# Single-residue swaps in a nanobody against formylmethanofuran dehydrogenase subunit D

The target is subunit D of tungsten formylmethanofuran dehydrogenase from Methanotrichaceae, or possibly one domain of it. Its site combines hydrophobic strand residues with a proline-containing loop and several charged side chains.

Target sequence: MGEMEELLIVTYRGIFQEVEEALGIYSDSYREESALLFLDRGDALGRKIQADSPVLLETATGKVVVVAKVSEEPHPGIGFMPRSPWSAQLLPAEAGEGGLLQMKRFQARVGSAGEAVTTIEEIGERIRGP

Starting nanobody sequence: QVQLQESGGGLVQPGGSLRLSCAASGYIGSDDIMNWVRQAPGEGREWVSGIEVDTGDTYYADSVKGRFTIARDNVKNTLYLLMDSLKSDDTAVYYCARYALRSGSRPVKIYWGQGTQVTVSS

Here is the predicted structure of the unmutated complex.
Amino acid sequence: MGEMEELLIVTYRGIFQEVEEALGIYSDSYREESALLFLDRGDALGRKIQADSPVLLETATGKVVVVAKVSEEPHPGIGFMPRSPWSAQLLPAEAGEGGLLQMKRFQARVGSAGEAVTTIEEIGERIRGP
Amino acid sequence: QVQLQESGGGLVQPGGSLRLSCAASGYIGSDDIMNWVRQAPGEGREWVSGIEVDTGDTYYADSVKGRFTIARDNVKNTLYLLMDSLKSDDTAVYYCARYALRSGSRPVKIYWGQGTQVTVSS
Repeated sequence: MGEMEELLIVTYRGIFQEVEEALGIYSDSYREESALLFLDRGDALGRKIQADSPVLLETATGKVVVVAKVSEEPHPGIGFMPRSPWSAQLLPAEAGEGGLLQMKRFQARVGSAGEAVTTIEEIGERIRGP
Repeated sequence: QVQLQESGGGLVQPGGSLRLSCAASGYIGSDDIMNWVRQAPGEGREWVSGIEVDTGDTYYADSVKGRFTIARDNVKNTLYLLMDSLKSDDTAVYYCARYALRSGSRPVKIYWGQGTQVTVSS
């Protein structure tokens, strides 16, 4: 199996993340609750991804680097991400469709990253353009 | 009480076929994903295939693509795995698993069946 295999990503709404979003999306605590991918242990081992390390996700739309977490309960074949500016980098921007609420599930290539976690400032630069 | 019960396992020769079934009693949500996961002796659990309850979209591990087919009967609430061209590497206990999506800090609850043994040997 290749290290950058596709994985089914399911996004979810985190209760603590929603509170942190209301208090400010530029804080370290918001990033720590949002820029995450939860992996099944076997899926992480097969991709040589260590817990708490940077992980790259890539779709046809874009790519993002977040922190890998390894889940206590197994969920082979599926990874979980909080809905956030980070997960939005992987989804098409579509006028009139509301974005994150309509794309709960998508396939992404997932592997260890050689880069640091994508910052909220980098995401802001992408949204605003040059 | 949600119960998942697998059946259809057995001993087959290489190149043979089997059909696994998983009868589900109780609620299956429209956002759930129904899965087959296998475990060979001394190894971790390996995801094999999944099907979305709502859309019917199917997904397969590379190791089984073109050989295995997942299907679901909505009326009977039964999940199937049709296995063709079996190899010795397919020997494992096969589990039916319901991945029930949840909100909060635990985004998924997984319900496991008890498993059915598939053995491929001459």

In the starting design, the binder's CDR1 and CDR2 meet target L8, I78, K104, R105 and Q107. CDR3 covers target V10, Y12 and F80 and shares the target's H75–G77 loop with the framework. Numbering is sequential along each chain and follows no antibody scheme. All structures and outcomes here are computed predictions, and none has been tested by experiment.

1. The variant with Y to F at position 99 is predicted to engage the target less strongly than the starting design. In CDR3, Y99 rests against target H75 and I78 and hydrogen-bonds to the backbone of P76. Phenylalanine keeps the ring but lacks the hydroxyl, and the variant cannot be placed reliably, suggesting that the hydrogen bond helps seat the binder.

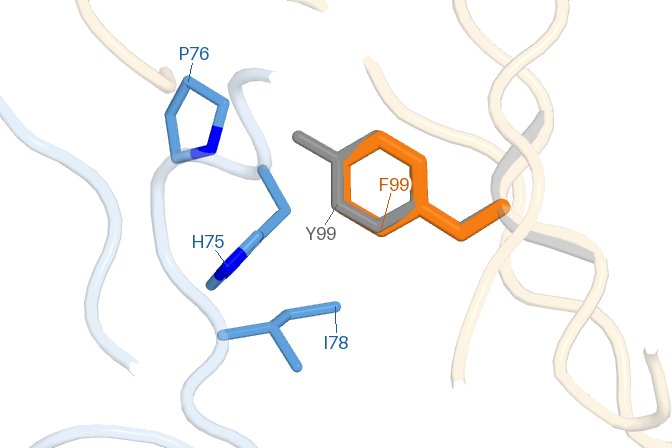
Y to F at position 99, overlaid on the earlier pose, with the old side chain gray, the new one orange and target H75, P76 and I78 blue. Dashes in these pictures mark polar contacts in a single prediction; the text goes by what most predictions agree on, which may be fewer bonds.

2. For Y to I at position 59, the prediction is weakened binding relative to the start. This CDR2 tyrosine lies against target L8 and Q107. The variant's pose is uncertain, but a shorter, branched side chain may be unable to span both residues.

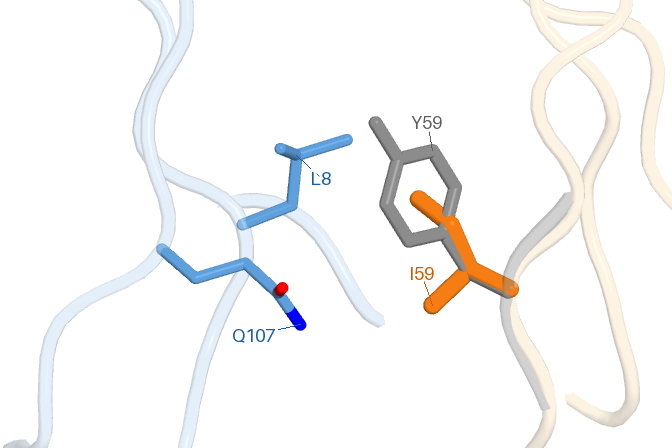
Y to I at position 59, overlaid on the earlier pose, with target L8 and Q107.

3. D to R at position 32 amounts to a downgrade in predicted binding. D32, in CDR1, only grazes target R105, and no dependable pose emerges after the swap. Losing an acid near this basic patch may be costly, though so light a contact explains little.

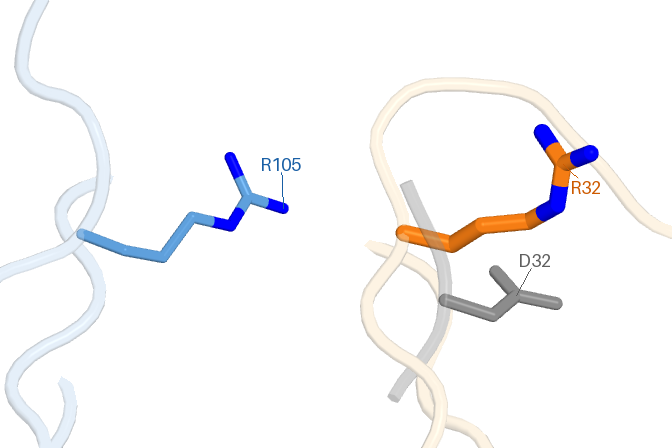
D to R at position 32, with target R105.

4. It seems that R to G at position 106 is unfavorable to modelled binding. This CDR3 arginine has no persistent target contact and the variant's placement is unresolved, so contacts do not explain the result. Glycine may make the loop too flexible.

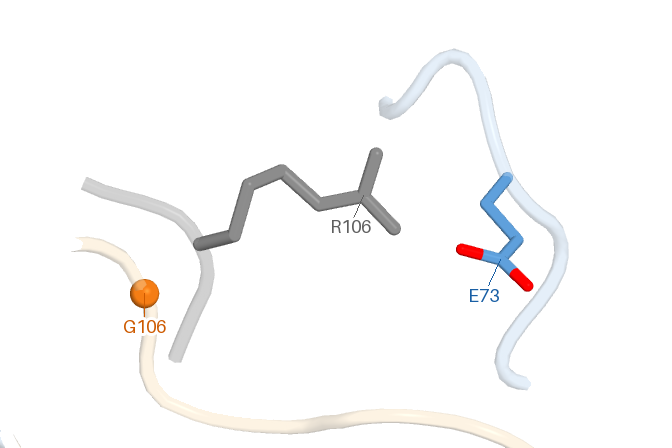
R to G at position 106, overlaid on the earlier pose, with target E73.

5. With I to V at position 33, the binder is expected to engage less strongly than the start. I33, in CDR1, sits against target I78 and R105. Valine is one carbon smaller and may underfill that space, although the variant has no reliable pose to confirm this.

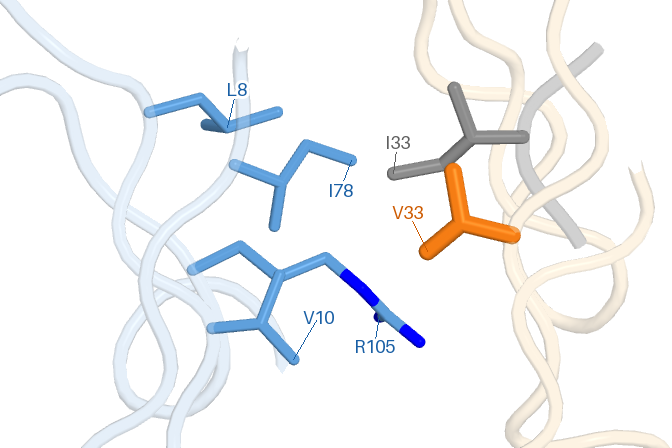
I to V at position 33, with target L8, V10, I78 and R105.

6. For Y to N at position 99, computed binding is weakened, and the start remains the best design so far. The binder's placement becomes uncertain. Asparagine can form hydrogen bonds, but probably cannot both cover target H75 and I78 and reach the P76 backbone as tyrosine does.

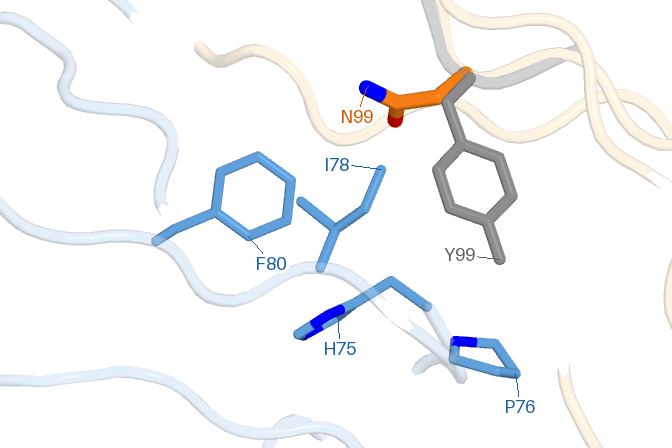
Y to N at position 99, overlaid on the earlier pose, with target H75, P76, I78 and F80.

7. S to R at position 105 is an upgrade in predicted binding and is carried forward. The CDR3 serine has no lasting partner, whereas arginine lies against target F16 and forms a salt bridge with E33. Its long aliphatic stem and charged tip suit this pairing of an aromatic ring and an acid.

Other CDR3 contacts also appear: a hydrogen bond between the backbones of binder S103 and target I15, a salt bridge from binder R106 to target E72, and packing of binder V108 against target H75. The arginine may therefore help settle the whole loop.

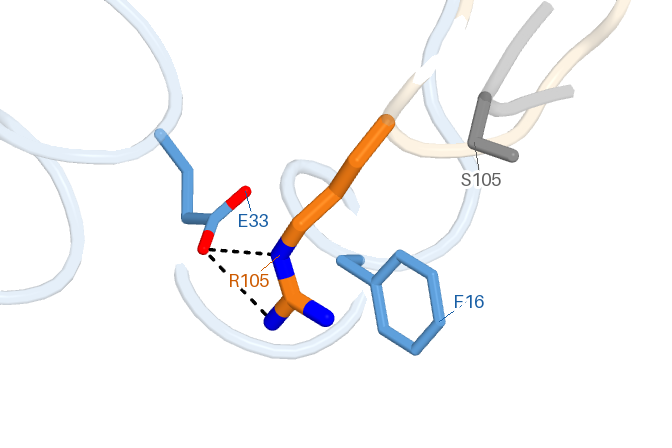
S to R at binder position 105, with target F16 and E33.

8. R to L at position 105, placed in the new best design so far, appears unfavorable to modelled binding. Leucine still meets target F16 but cannot pair with E33. The binder also loses the S103 backbone bond and the contacts of V37 with target P76 and Y99 with target F80. Hydrophobic contact alone seems a poor substitute.

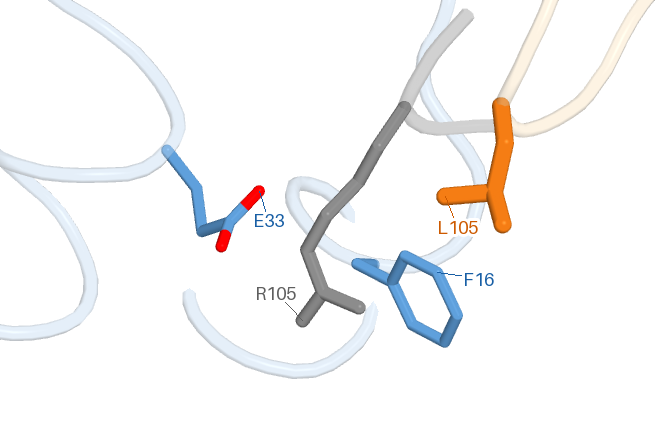
R to L at binder position 105, with target F16 and E33.

9. The variant with R to F at position 105 is predicted to bind less strongly than the best design so far. The new ring keeps contact with target F16, but the bridge to E33 and the binder's S103 backbone bond again disappear. Together with leucine, this points to a role for arginine's charge.

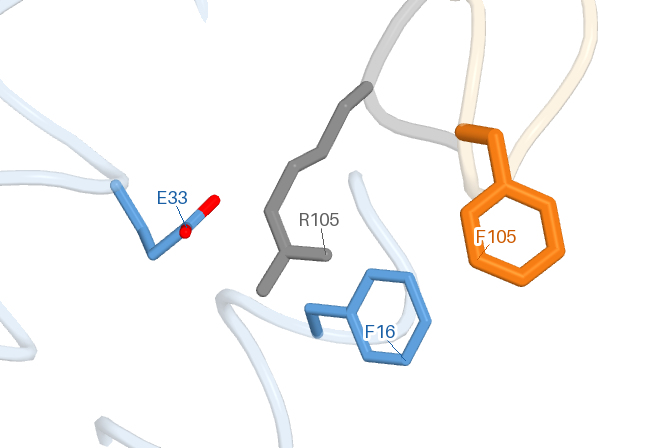
R to F at binder position 105, with target F16 and E33.

10. For Y to T at position 99, predicted binding is greatly weakened. In the best design so far, the tyrosine contacts target H75, I78 and F80 while bonding to the P76 backbone. Threonine yields no trustworthy pose and, despite its hydroxyl, is probably too short for either role.

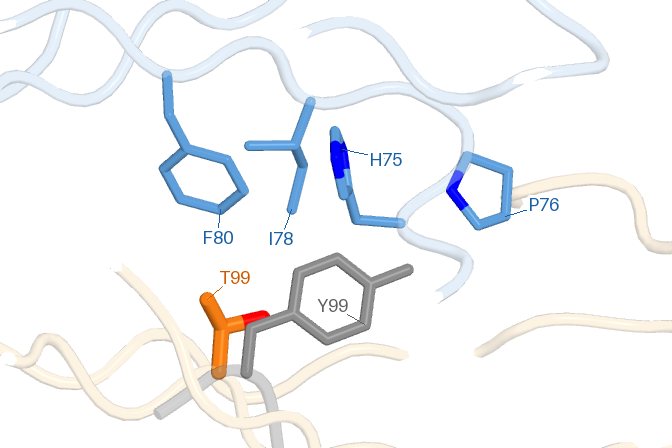
Y to T at position 99, with target H75, P76, I78 and F80.

11. K to L at position 109 is a roughly neutral swap for predicted binding and is not kept. The CDR3 lysine forms a salt bridge with target E73, which leucine merely brushes. This bridge apparently contributes little, as is common for charge pairs that compete with water.

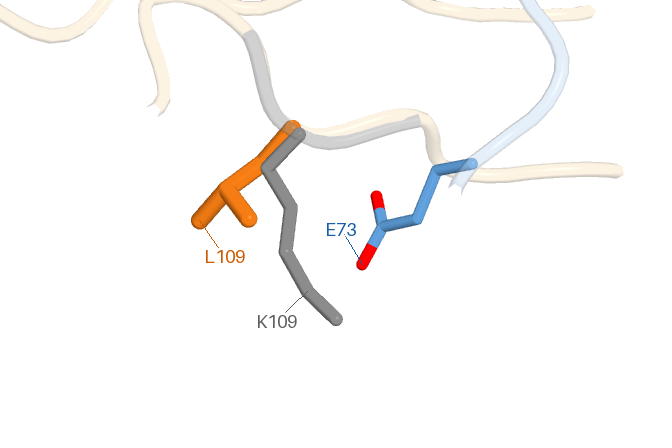
K to L at position 109, with target E73.

12. D to N at position 32 seems strongly unfavorable to modelled binding. The aspartate has only marginal contact with target R105, and the variant cannot be positioned with confidence. Contacts do not account for so large a loss, but both replacements tried here remove a negative charge, which may matter near the basic patch.

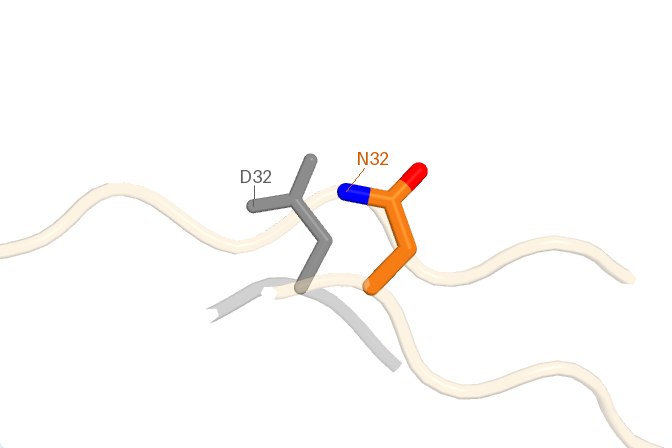
D to N at position 32, with no target residue near enough to draw.

13. The variant with L to V at position 101 is predicted to engage more strongly than the best design so far and replaces it. The CDR3 leucine presses against target V10 and F80, while valine lightly touches target V10, Y12, F80 and R105. Direct packing does not explain the gain. A compact side chain may let the surrounding loop fit more comfortably over the strands.

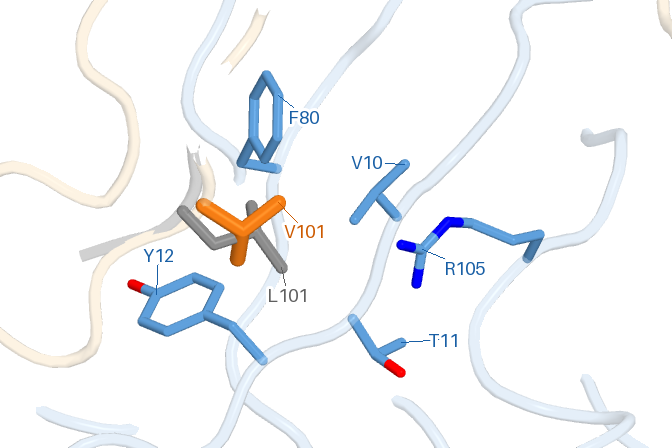
L to V at position 101, with target V10, T11, Y12, F80 and R105.

14. For V to M at position 101, computed binding is weakened, so valine stays. The loss comes even though methionine restores packing against target V10 and F80 and binder D54 gains a salt bridge with target R105. Both longer side chains rank below valine, consistent with limited room here.

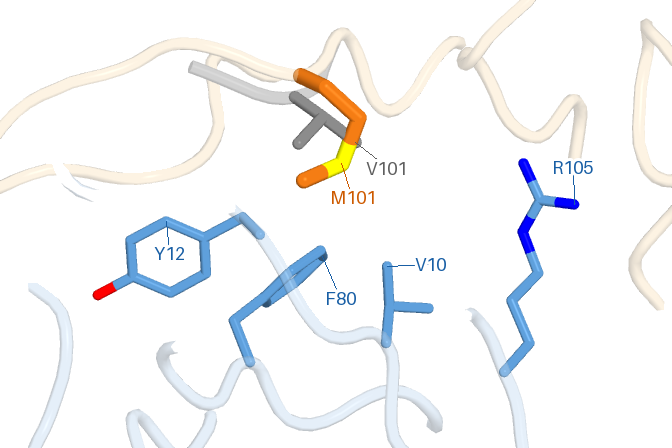
V to M at position 101, with target V10, Y12, F80 and R105.

15. R to S at position 105, a return to the starting residue, is a downgrade in predicted binding. Contacts with target F16 and E33 vanish, as do the binder's S103 backbone bond and its W112 contact with target P74. Arginine's advantage thus persists alongside V101.

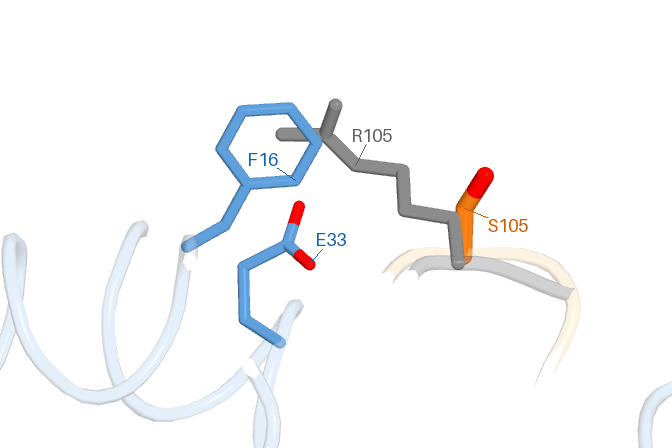
R to S at binder position 105, with target F16 and E33.

16. S to D at position 103 appears unfavorable to modelled binding. This CDR3 residue now lies against target I15 but no longer hydrogen-bonds to its backbone. Trading that bond for a charged group beside a hydrophobic residue is a plausible cause.

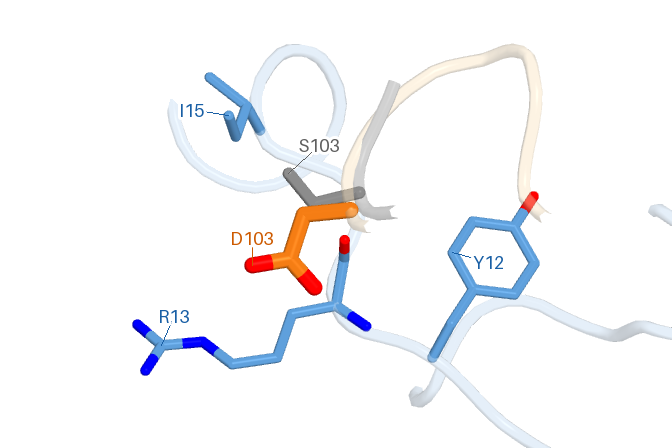
S to D at position 103, with target Y12, R13 and I15.

17. With E to A at position 52, the binder is expected to engage more strongly than the best design so far, and the swap is kept. This CDR2 glutamate forms a salt bridge with target R105 in the starting design, but by now only rests against it. Alanine preserves that contact, and binder D54 gains a bridge to the same arginine. Removing a bulky, unpaired acid may make room for the neighboring one.

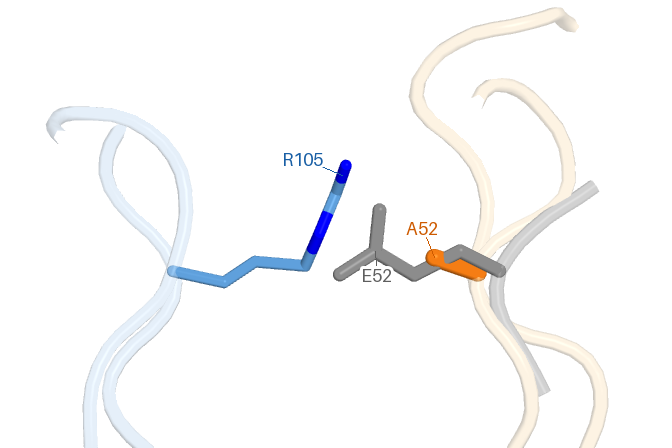
E to A at position 52, with target R105.

The best design overall combines E to A at position 52, L to V at position 101 and S to R at position 105. Its predicted binding is far better than that of the start, and its interface is modelled with confidence.

Final nanobody sequence: QVQLQESGGGLVQPGGSLRLSCAASGYIGSDDIMNWVRQAPGEGREWVSGIAVDTGDTYYADSVKGRFTIARDNVKNTLYLLMDSLKSDDTAVYYCARYAVRSGRRPVKIYWGQGTQVTVSS

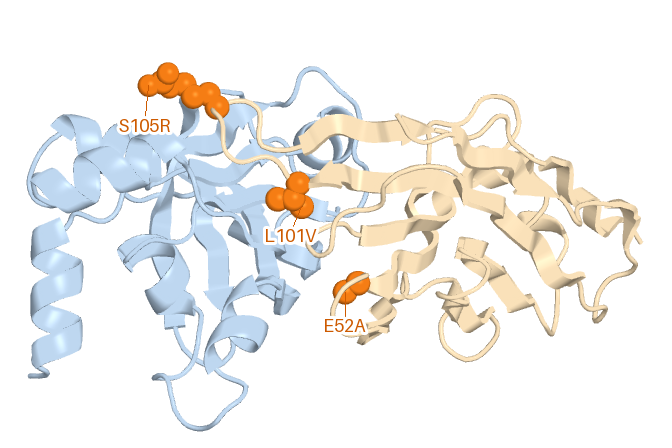
The final complex, with the target pale blue, the binder pale orange and the side chains that differ from the start as orange spheres.

Against this target, the predictions favor a hydrophobic center with specific polar anchors. Binder Y99 supplies both a ring for target H75, I78 and F80 and a hydroxyl for the P76 backbone. Binder I33, Y59 and P107 cover the strands, while framework V37, W47 and W112 meet the target's P74–G77 loop, although P107 and these framework residues are not varied. In CDR3, the preferred residues are arginine at 105 for target F16 and E33, a compact valine at 101 and serine at 103 for the backbone bond to target I15. Around target K104 and R105, the favored binder has acids at 31 and 54 and a small side chain at 52.

The predictions argue against replacing binder Y99 or D32, shrinking I33 or Y59, or introducing longer side chains at 101, aspartate at 103, uncharged residues at 105 or glycine at 106. The salt bridge from binder K109 appears dispensable.